User: The target is a NIPSNAP domain-containing protein from Candidatus Rokubacteria bacterium: MGRIISIHEYDVKPGISAEQFEHALRDAEARGLLQLPGLVAHHFVKGAKGVRSGAYAAVWIYESREAWERLWGTPEHPRPPQEYPDTWKVWEEELLAPLLRDHPDRTRFTAYEELKGFGAG

The starting antibody Fv, numbered sequentially along each chain, is: VH: QVQLQQPGAELVKPGASVKLSCKASGYTFTDYIMHWVKQRPGHGLEWIGEIIPRYGVINYNEKIQKKATLTADKSSSTAFMQLSSLTSEDSAVYYCARRDIMTRSVVWGAGTTVTVSS VL: DILLTQSPAILSVSPGERVSFSCRASQSVNQILHWYQQRTNGSPRLLIKYATQSLSGIPSRFSGSGSGTDFTLSINSVESEDIANYYCQQSYSYPKTFGSGTKLEIK

Backbone model:
């Protein structure tokens, strides 16, 4: 019953500057491409330390497992790419793909289910 | 509706350069990638590269990177491909293309036939 | 680069026959593979995207299947207007690549 928190790790193509990549992120927000049913928040982040130091990621927060599965299917029966929301396809194919080392479909991610009853702010 | 206009033909001499145009209409030009594709007679299709007009980001097929230069003019909604140091191997039809989200298909220009004649 | 190998180079069939076009990728492209038709003197026309997804305005006799490395485009009853070259194309990895093509002829 907790929220789903998905973390997508981006490997930016050599030769693409931080300014270019971050400008595309801001354009995606300004164009409303990241507004999906049940997606309640997102955060674009850059690694401050560790194995992903200097590397970009996105944190996607969904209101519930049910909402997340409505968008993307179940782990056993994932939604095929042709059924993705049109705005998400624009985000992945028009903004991300030309800036990433590999196609966004190859982006490493983990979707975590939030453990309810934890955290104090 | 989305349209991509390309001139029909260009006759050029070996060693020269040519700048091919692709004029876009019916959408916000700066929001989408423009792709370029080469087709030589008797050969298949070859992806040349792409440009994102808003950011000026360009990805080339590295096999042909020194041959082609992609640019875009936002004010005229026109993408350009300059081909330099032309040889007979550059004689081909050159297409521009972009994704059409409303139809979920791809819009192609009619292609420009470049003939390099000695 | 991901090489897409199409076989055979030429298919010669009679009207009404079922025909299949093969495309093999040198490494997995998952389902990020698309099929194009190109008639003589025409621009390429997208027939199937994401290996299996049909498109509005494309006759239902066209279908696609496959995932990973082996892909098939099928026409379940060939018509004379289907005379064309057929290409597969992957956009899974840069550079984007097209297959060598299969020419469909009608006997």
């Amino acid at each position: 019953m907790g929220r789903i928190i998905s973390i997508h790790e981006y490997d930016v193509k050599p030769g693409i500057s931080a300014e270019q990549f971050e400008h595309a992120l801001r354009d995606a927000e300004a164009r409303g491409l990241l507004q999906l049913p049940g997606l309640v928040a997102h955060h674009f982040v850059k690694g401050a330390k560790g194995v992903r130091s200097g590397a970009y990621a996105a944190v996607w927060i969904y209101e519930s497992r049910e909402a997340w599965e409505r968008l993307w299917g179940t782990p056993e029966h994932p939604r095929p790419p042709q059924e993705y929301p049109d705005t998400w396809k624009v985000w992945e194919e028009e903004l991300l793909a030309p800036l990433l080392r590999d196609h966004p479909d190859r982006t490493r991610f983990t979707a975590y289910e939030e453990l309810k009853g934890f955290g104090a702010g | 509706q989305v349209q991509l206009q390309q001139p029909g033909a260009e006759l050029v001499k070996p060693g020269a350069s040519v700048k091919l145009s692709c004029k876009a209409s019916g959408y916000t030009f700066t929001d989408y990638i423009m792709h370029w594709v080469k087709q030589r007679p008797g050969h298949g299709l070859e992806w040349i590269g792409e440009i994102i007009p808003r950011y000026g980001v360009i990805n080339y097929n590295e096999k042909i990177q020194k041959k082609a230069t992609l640019t875009a003019d936002k004010s005229s909604s026109t993408a350009f491909m300059q081909l330099s140091s032309l040889t007979s191997e550059d004689s081909a039809v050159y297409y521009c293309a972009r994704r059409d989200i409303m139809t979920r298909s791809v819009v192609w220009g009619a292609g420009t036939t470049v003939t390099v004649s000695s | 680069d991901i090489l897409l190998t199409q076989s055979p180079a030429i298919l010669s069939v009679s009207p009404g026959e079922r025909v299949s076009f093969s495309c093999r990728a040198s490494q997995s492209v998952n389902q990020i593979l698309h099929w194009y038709q190109q008639r003589t003197n025409g621009s390429p026309r997208l027939l199937i995207k994401y290996a299996t997804q049909s498109l509005s305005g494309i006759p239902s006799r066209f279908s696609g299947s496959g995932s990973g490395t082996d892909f098939t485009l099928s026409i379940n009853s060939v018509e004379s207007e289907d005379i064309a070259n057929y290409y597969c194309q992957q956009s899974y990895s840069y550079p984007k690549t097209f297959g060598s093509g299969t020419k469909l002829e009608i006997k």

Reply: Every structure and outcome here reflects a computed view of the interface, not a laboratory measurement.

User: Will the target be bound less tightly after VL Y92S and VL Y94W?

Reply: Yes, the prediction is weaker binding. In the starting design, these CDR-L3 tyrosines rest against target R106 and A97, respectively. The candidate has no reliable pose, so its contacts are unknown, and neither change can be blamed alone. The starting design remains the template, the best so far on which changes are made.

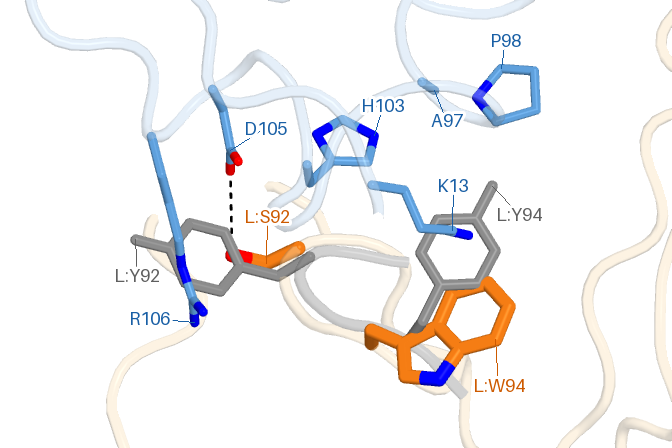
VL Y92S and VL Y94W, old side chains gray and new ones orange, with target K13, A97, P98 and R106 in blue. These views use one predicted model apiece and draw its polar contacts as dashes; only those that persist from model to model count as bonds in the text.

User: Would VL Y92E be considered an affinity-maturing change?

Reply: No, it erodes predicted affinity. Glutamate still lies against target R106 and adds a salt bridge to it, but also comes close to the negatively charged target D105. That repulsion, or the loss of the aromatic ring, may outweigh the new bridge.

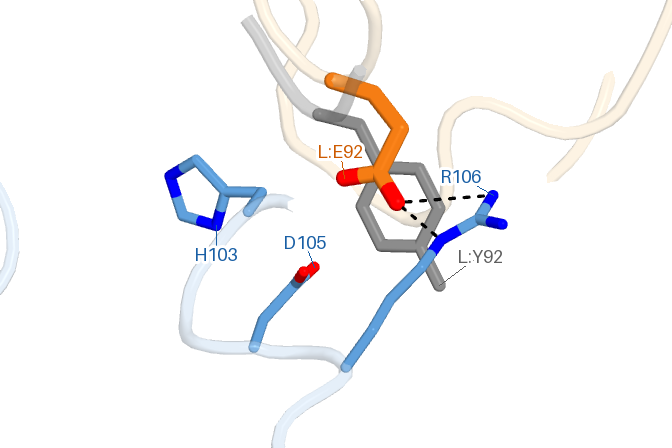
VL Y92E with target H103, D105 and R106.

User: Imagine the template with only VH I33W and VH N59R changed. How would its affinity compare?

Reply: Its modelled affinity is far lower. VH I33 fits against target E94 and P98, with a backbone hydrogen bond to E94, while VH N59 hydrogen-bonds to target K13 and the P98 backbone. Tryptophan might crowd the site and arginine might repel K13, but the candidate cannot be placed confidently enough to tell.

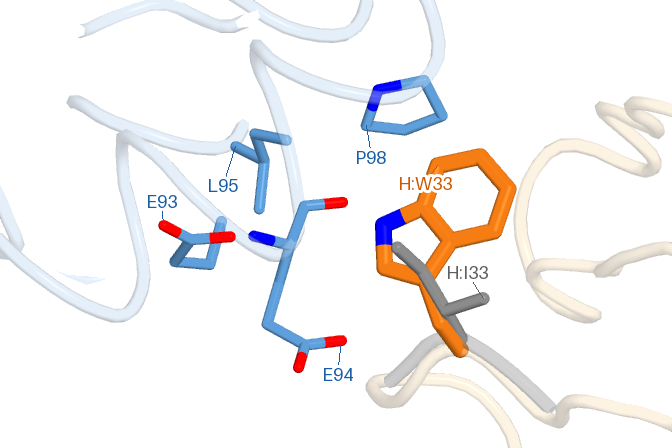
VH I33W laid onto the earlier design's pose, with target E93, E94, L95 and P98.

User: Will binding be weaker after VH I33V alone?

Reply: Yes, it is expected to weaken. Valine is only one carbon smaller, which suggests that isoleucine's reach toward target E94 and P98 matters. There is no dependable pose to confirm this.

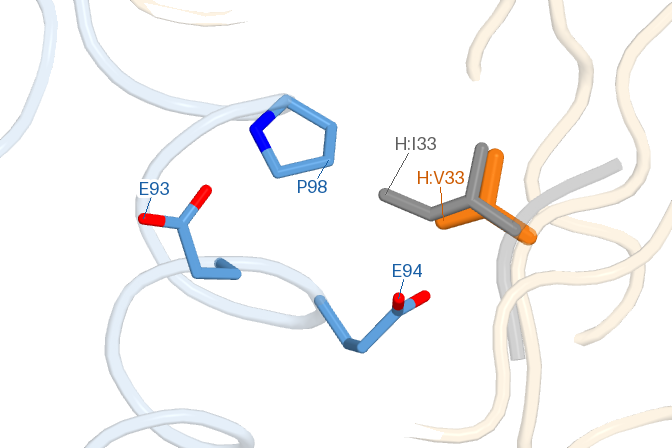
VH I33V with target E93, E94 and P98.

User: Would VL I32Y mature affinity?

Reply: Yes, predicted affinity improves, and this candidate becomes the template. The CDR-L1 isoleucine only grazes target H103 and D105, whereas tyrosine settles against both and reaches target P81. The larger ring appears to fill underused space. Elsewhere, VH I101 gains contact with target K89.

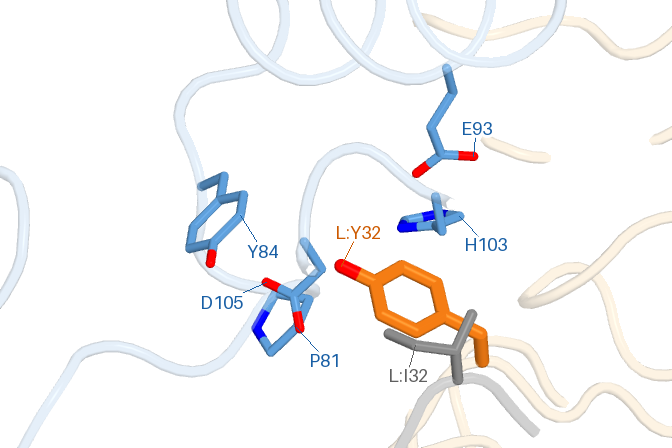
VL I32Y with target P81, Y84, E93, H103 and D105.

User: Suppose a candidate differs from this template only by VL Y32R. How does it compare?

Reply: Its computed affinity is lower. Arginine keeps the contacts with target P81, H103 and D105 and adds salt bridges to E93 and D105. However, VH R99 loses its own bridge to target E93, and hydrogen bonds from VH I33 to target E94 and VL T52 to target Q82 disappear. The two arginines may be competing for one carboxylate.

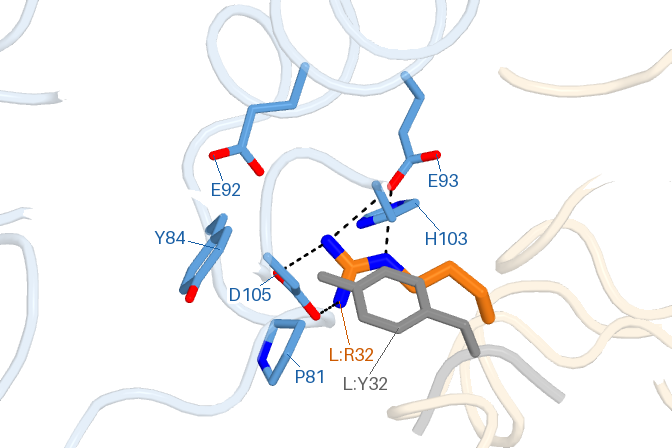
VL Y32R with target P81, E93, H103 and D105.

User: Will the target be held less tightly after VL Y92F?

Reply: No, about equally tightly in the prediction, and the template keeps tyrosine. Phenylalanine preserves the packing against target H103 and R106 but drops the hydrogen bonds to R106. VL N30 also loses its hydrogen bond to target D105, while VL Q31 gains one to target Q82. The ring seems to matter more than its hydroxyl.

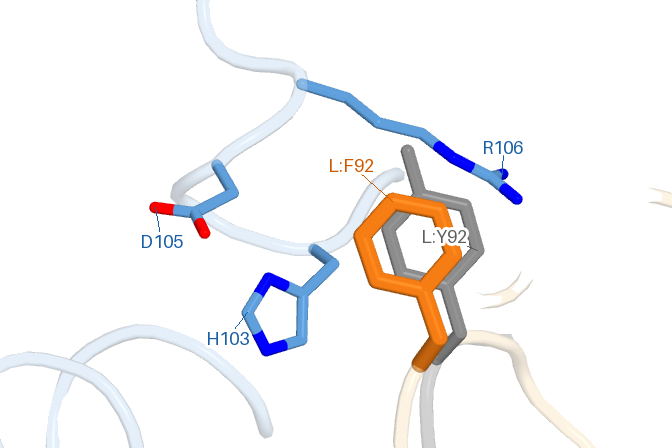
VL Y92F with target H103, D105 and R106.

User: Would VH N59S with VH R99G count as affinity maturation?

Reply: No, modelled affinity falls sharply. Serine scarcely reaches target K13 and P98, where asparagine makes hydrogen bonds. Glycine removes the CDR-H3 salt bridges to target E93 and E94, and the backbone hydrogen bond between VH I33 and E94 goes too. Either change could be costly, and this pair does not separate them.

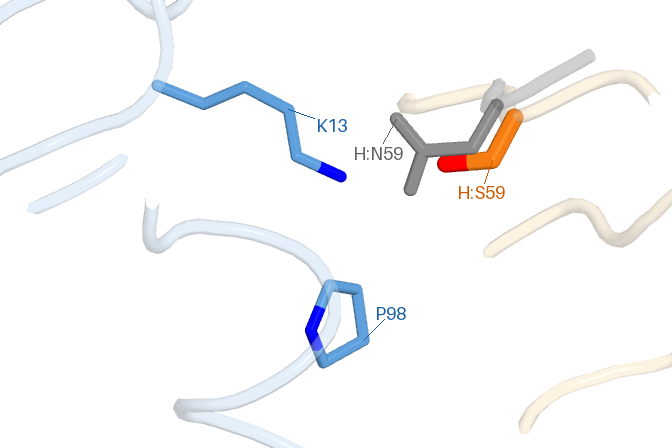
VH N59S with target K13 and P98.

User: Picture the template with VL Y32S and VL Y92V. Where would its affinity stand?

Reply: Far lower, according to the prediction. VL Y32 covers target P81, H103 and D105, and VL Y92 covers H103 and R106. Two small side chains probably leave much of that patch bare, though the candidate's pose is too uncertain to show it.

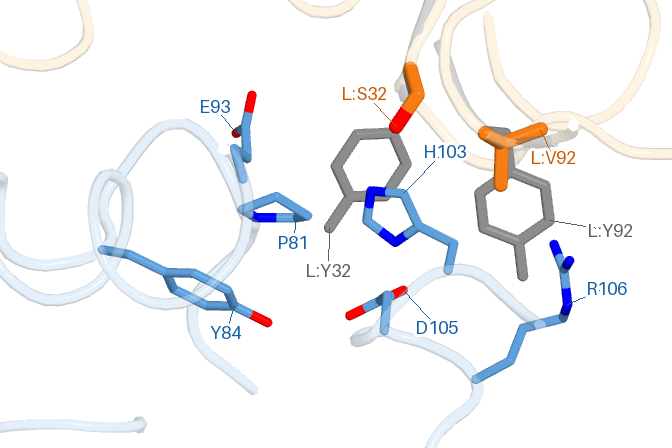
VL Y92V and VL Y32S laid onto the earlier design's pose, with target P81, H103, D105 and R106.

User: Will binding loosen after VH N59T and VL Y94I?

Reply: Yes, it is predicted to loosen greatly. In the template, VH N59 hydrogen-bonds to target K13 and the P98 backbone, while VL Y94 leans on that same proline. The beta-branched replacements may fit poorly around it, but no trustworthy pose emerges, and their separate effects are unknown.

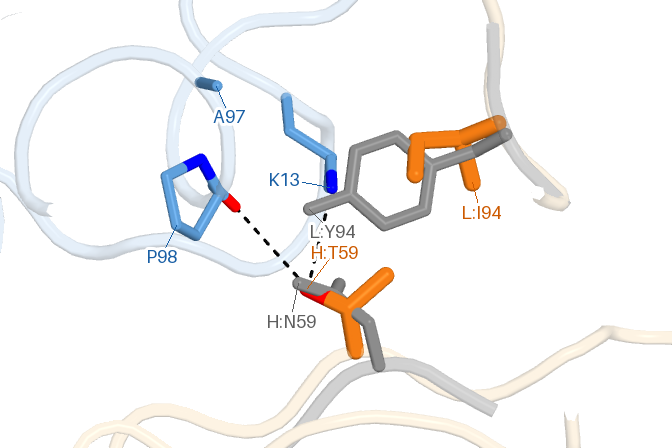
VH N59T and VL Y94I with target K13, A97 and P98.

User: Is VH T103R an affinity-maturing change?

Reply: Yes, computed affinity rises by a large margin, making this the new template. Neither threonine nor arginine at this CDR-H3 position has a stable contact with the target. Its neighbour VH M102 gains contact with target T87, while VH I33 loses its backbone hydrogen bond to target E94 and its packing against P98. These contacts do not explain the gain; an effect on loop shape or overall charge is only a possibility.

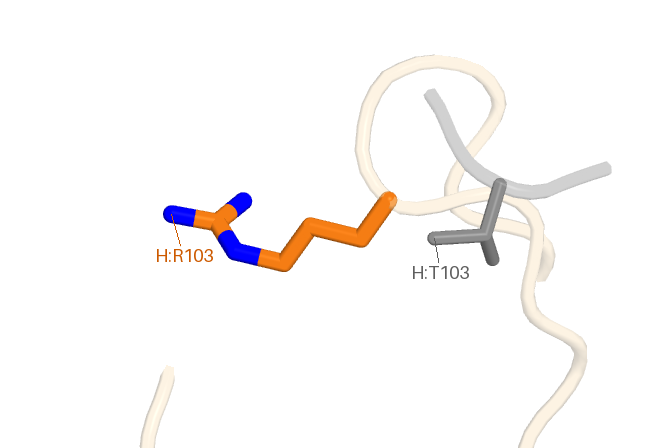
VH T103R, with no target residue close enough to be drawn.

User: Imagine adding just VH R54K and VH D100S. How would affinity compare?

Reply: Predicted affinity is higher, and both changes join the template. Lysine retains arginine's contact with target H23 and salt bridge to D27. Serine, like aspartate, only brushes target E94. VH I101 gains a backbone hydrogen bond to E94, while VL Y32 loses a hydrogen bond to target D105. Removing a negative charge near E94 plausibly helps, but neither change is tested alone.

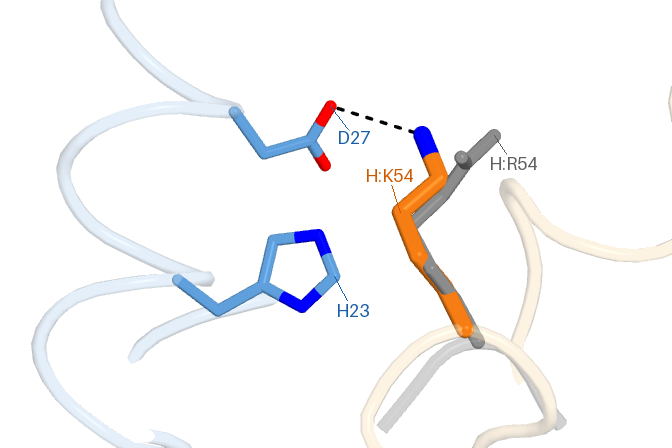
VH R54K with target H23 and D27.

User: Will the target be bound less tightly after VL T52D?

Reply: No, modelled binding is about the same, and the template stays as it is. The CDR-L2 threonine hydrogen-bonds to target Q82, which aspartate hardly contacts. That bond appears to contribute little.

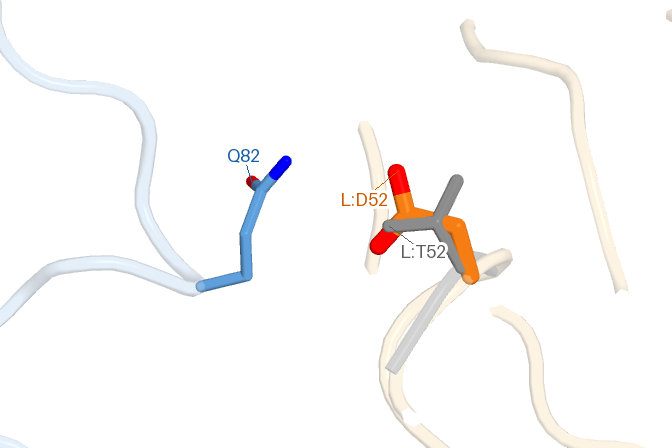
VL T52D with target Q82.

User: Would VH K54R together with VL Y32I mature affinity?

Reply: No, these reversions reduce predicted affinity. Arginine makes the same contacts as lysine with target H23 and D27. Isoleucine, however, only skims target P81, E93 and H103, where tyrosine sits against all three and D105. VL Y92 picks up contact with D105, and VL T52 loses its bond to target Q82. The missing ring is the likelier cause, given the earlier result for VL I32Y alone.

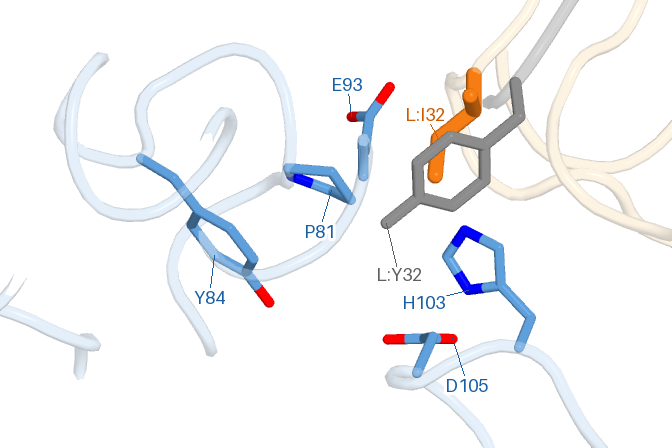
VL Y32I with target P81, E93, H103 and D105.

User: Consider a candidate differing only by VH Y32R, on the heavy chain. How does its affinity compare?

Reply: It is expected to be lower. This CDR-H1 tyrosine makes only glancing contact with target E94, and arginine brings a positive charge near target R31, so repulsion is a reasonable explanation. Packing around target P98 also shifts, with VH I33 and VH V57 gaining contact and VL Y94 losing it.

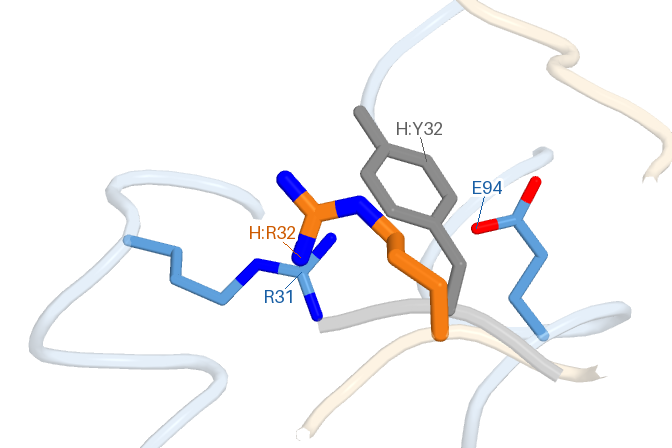
VH Y32R with target R31 and E94.

User: Will binding be weaker after VH I33Y and VL Y92L?

Reply: Yes, the prediction is weaker binding. Contact at VH position 33 moves from target E94 to P98, and VH I52 loses its hold on that proline, perhaps through crowding. The VL leucine still meets target H103 and R106. VL N30 loses its hydrogen bond to target D105, while VL Y32 gains one, and VL S28 gains a backbone bond to target R106. The decline cannot be assigned to one change.

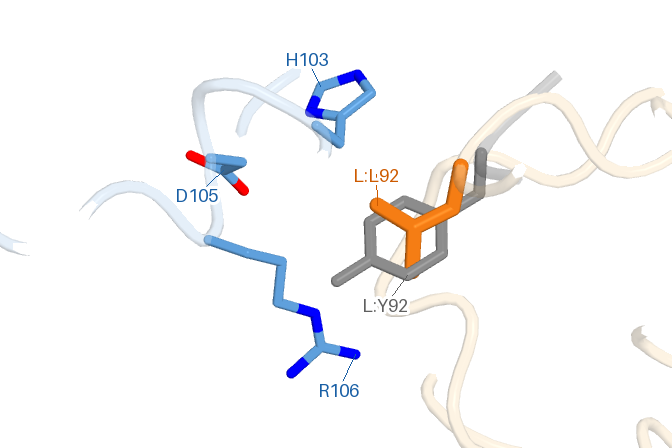
VL Y92L with target H103, D105 and R106.

User: Would VH R99L be considered affinity-maturing?

Reply: No, it erodes computed affinity. Arginine's salt bridge to target E93 disappears, and leucine finds no lasting contact. VH I101 also lets go of target K89, V90 and E93, and VH R103 comes near the like-charged target R31. A new hydrogen bond from VH S100 to target E94 and contact between VH M102 and target K89 apparently do not compensate.

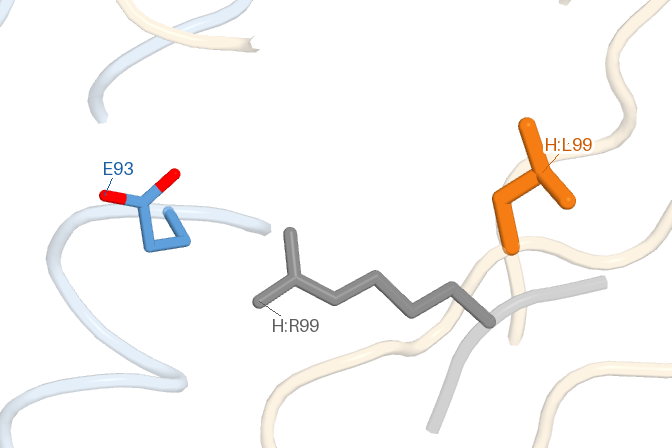
VH R99L with target E93.

User: Which design comes out best, and what does this target want from a binder?

Reply: The best carries VL I32Y, VH R54K, VH D100S and VH T103R. It is predicted to bind far better than the start, with a confidently modelled interface.

Its sequence is: VH: QVQLQQPGAELVKPGASVKLSCKASGYTFTDYIMHWVKQRPGHGLEWIGEIIPKYGVINYNEKIQKKATLTADKSSSTAFMQLSSLTSEDSAVYYCARRSIMRRSVVWGAGTTVTVSS VL: DILLTQSPAILSVSPGERVSFSCRASQSVNQYLHWYQQRTNGSPRLLIKYATQSLSGIPSRFSGSGSGTDFTLSINSVESEDIANYYCQQSYSYPKTFGSGTKLEIK

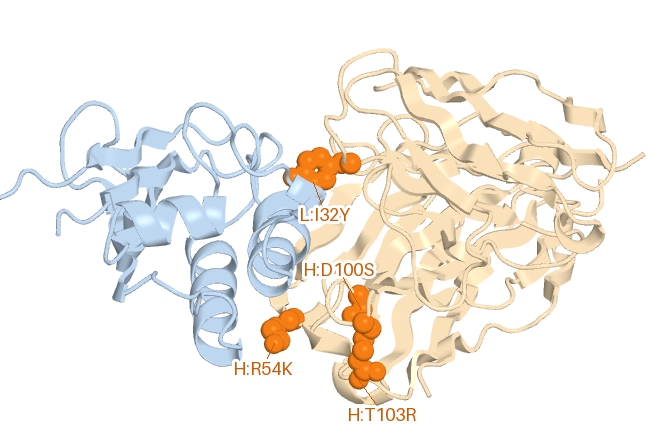
The whole final complex, target pale blue and binder pale orange, with side chains that differ from the start as orange spheres.

The predictions favor aromatic rings on the target patch formed by P81, H103, D105 and R106: tyrosine at VL 32, and tyrosine or phenylalanine at VL 92. Around target E94 and P98, they favor isoleucine at VH 33. VH N59 and VL Y94 also look worth keeping there, although they are changed only alongside other residues.

Positive side chains suit places with an acidic partner of their own: VH R99 with target E93, VH R104 with target D86, and lysine or arginine at VH 54 with target D27. VH Y55 adds packing around target H23 and A24, and VH I101 and VH M102 around target V90, though these three and VH R104 are never varied. Arginine at VH 103 is strongly favored despite lacking a steady contact, and serine at VH 100 is favored together with VH K54.

The predictions argue against shrinking VH I33, removing VH R99, replacing the VL rings at 32 and 92 with small or charged residues, or placing like charges near target R31 or D105. Bulky rings at VH 33 also fare poorly, though only in paired changes. A new salt bridge is not enough in itself, since both VL Y92E and VL Y32R add bridges and still lower predicted affinity.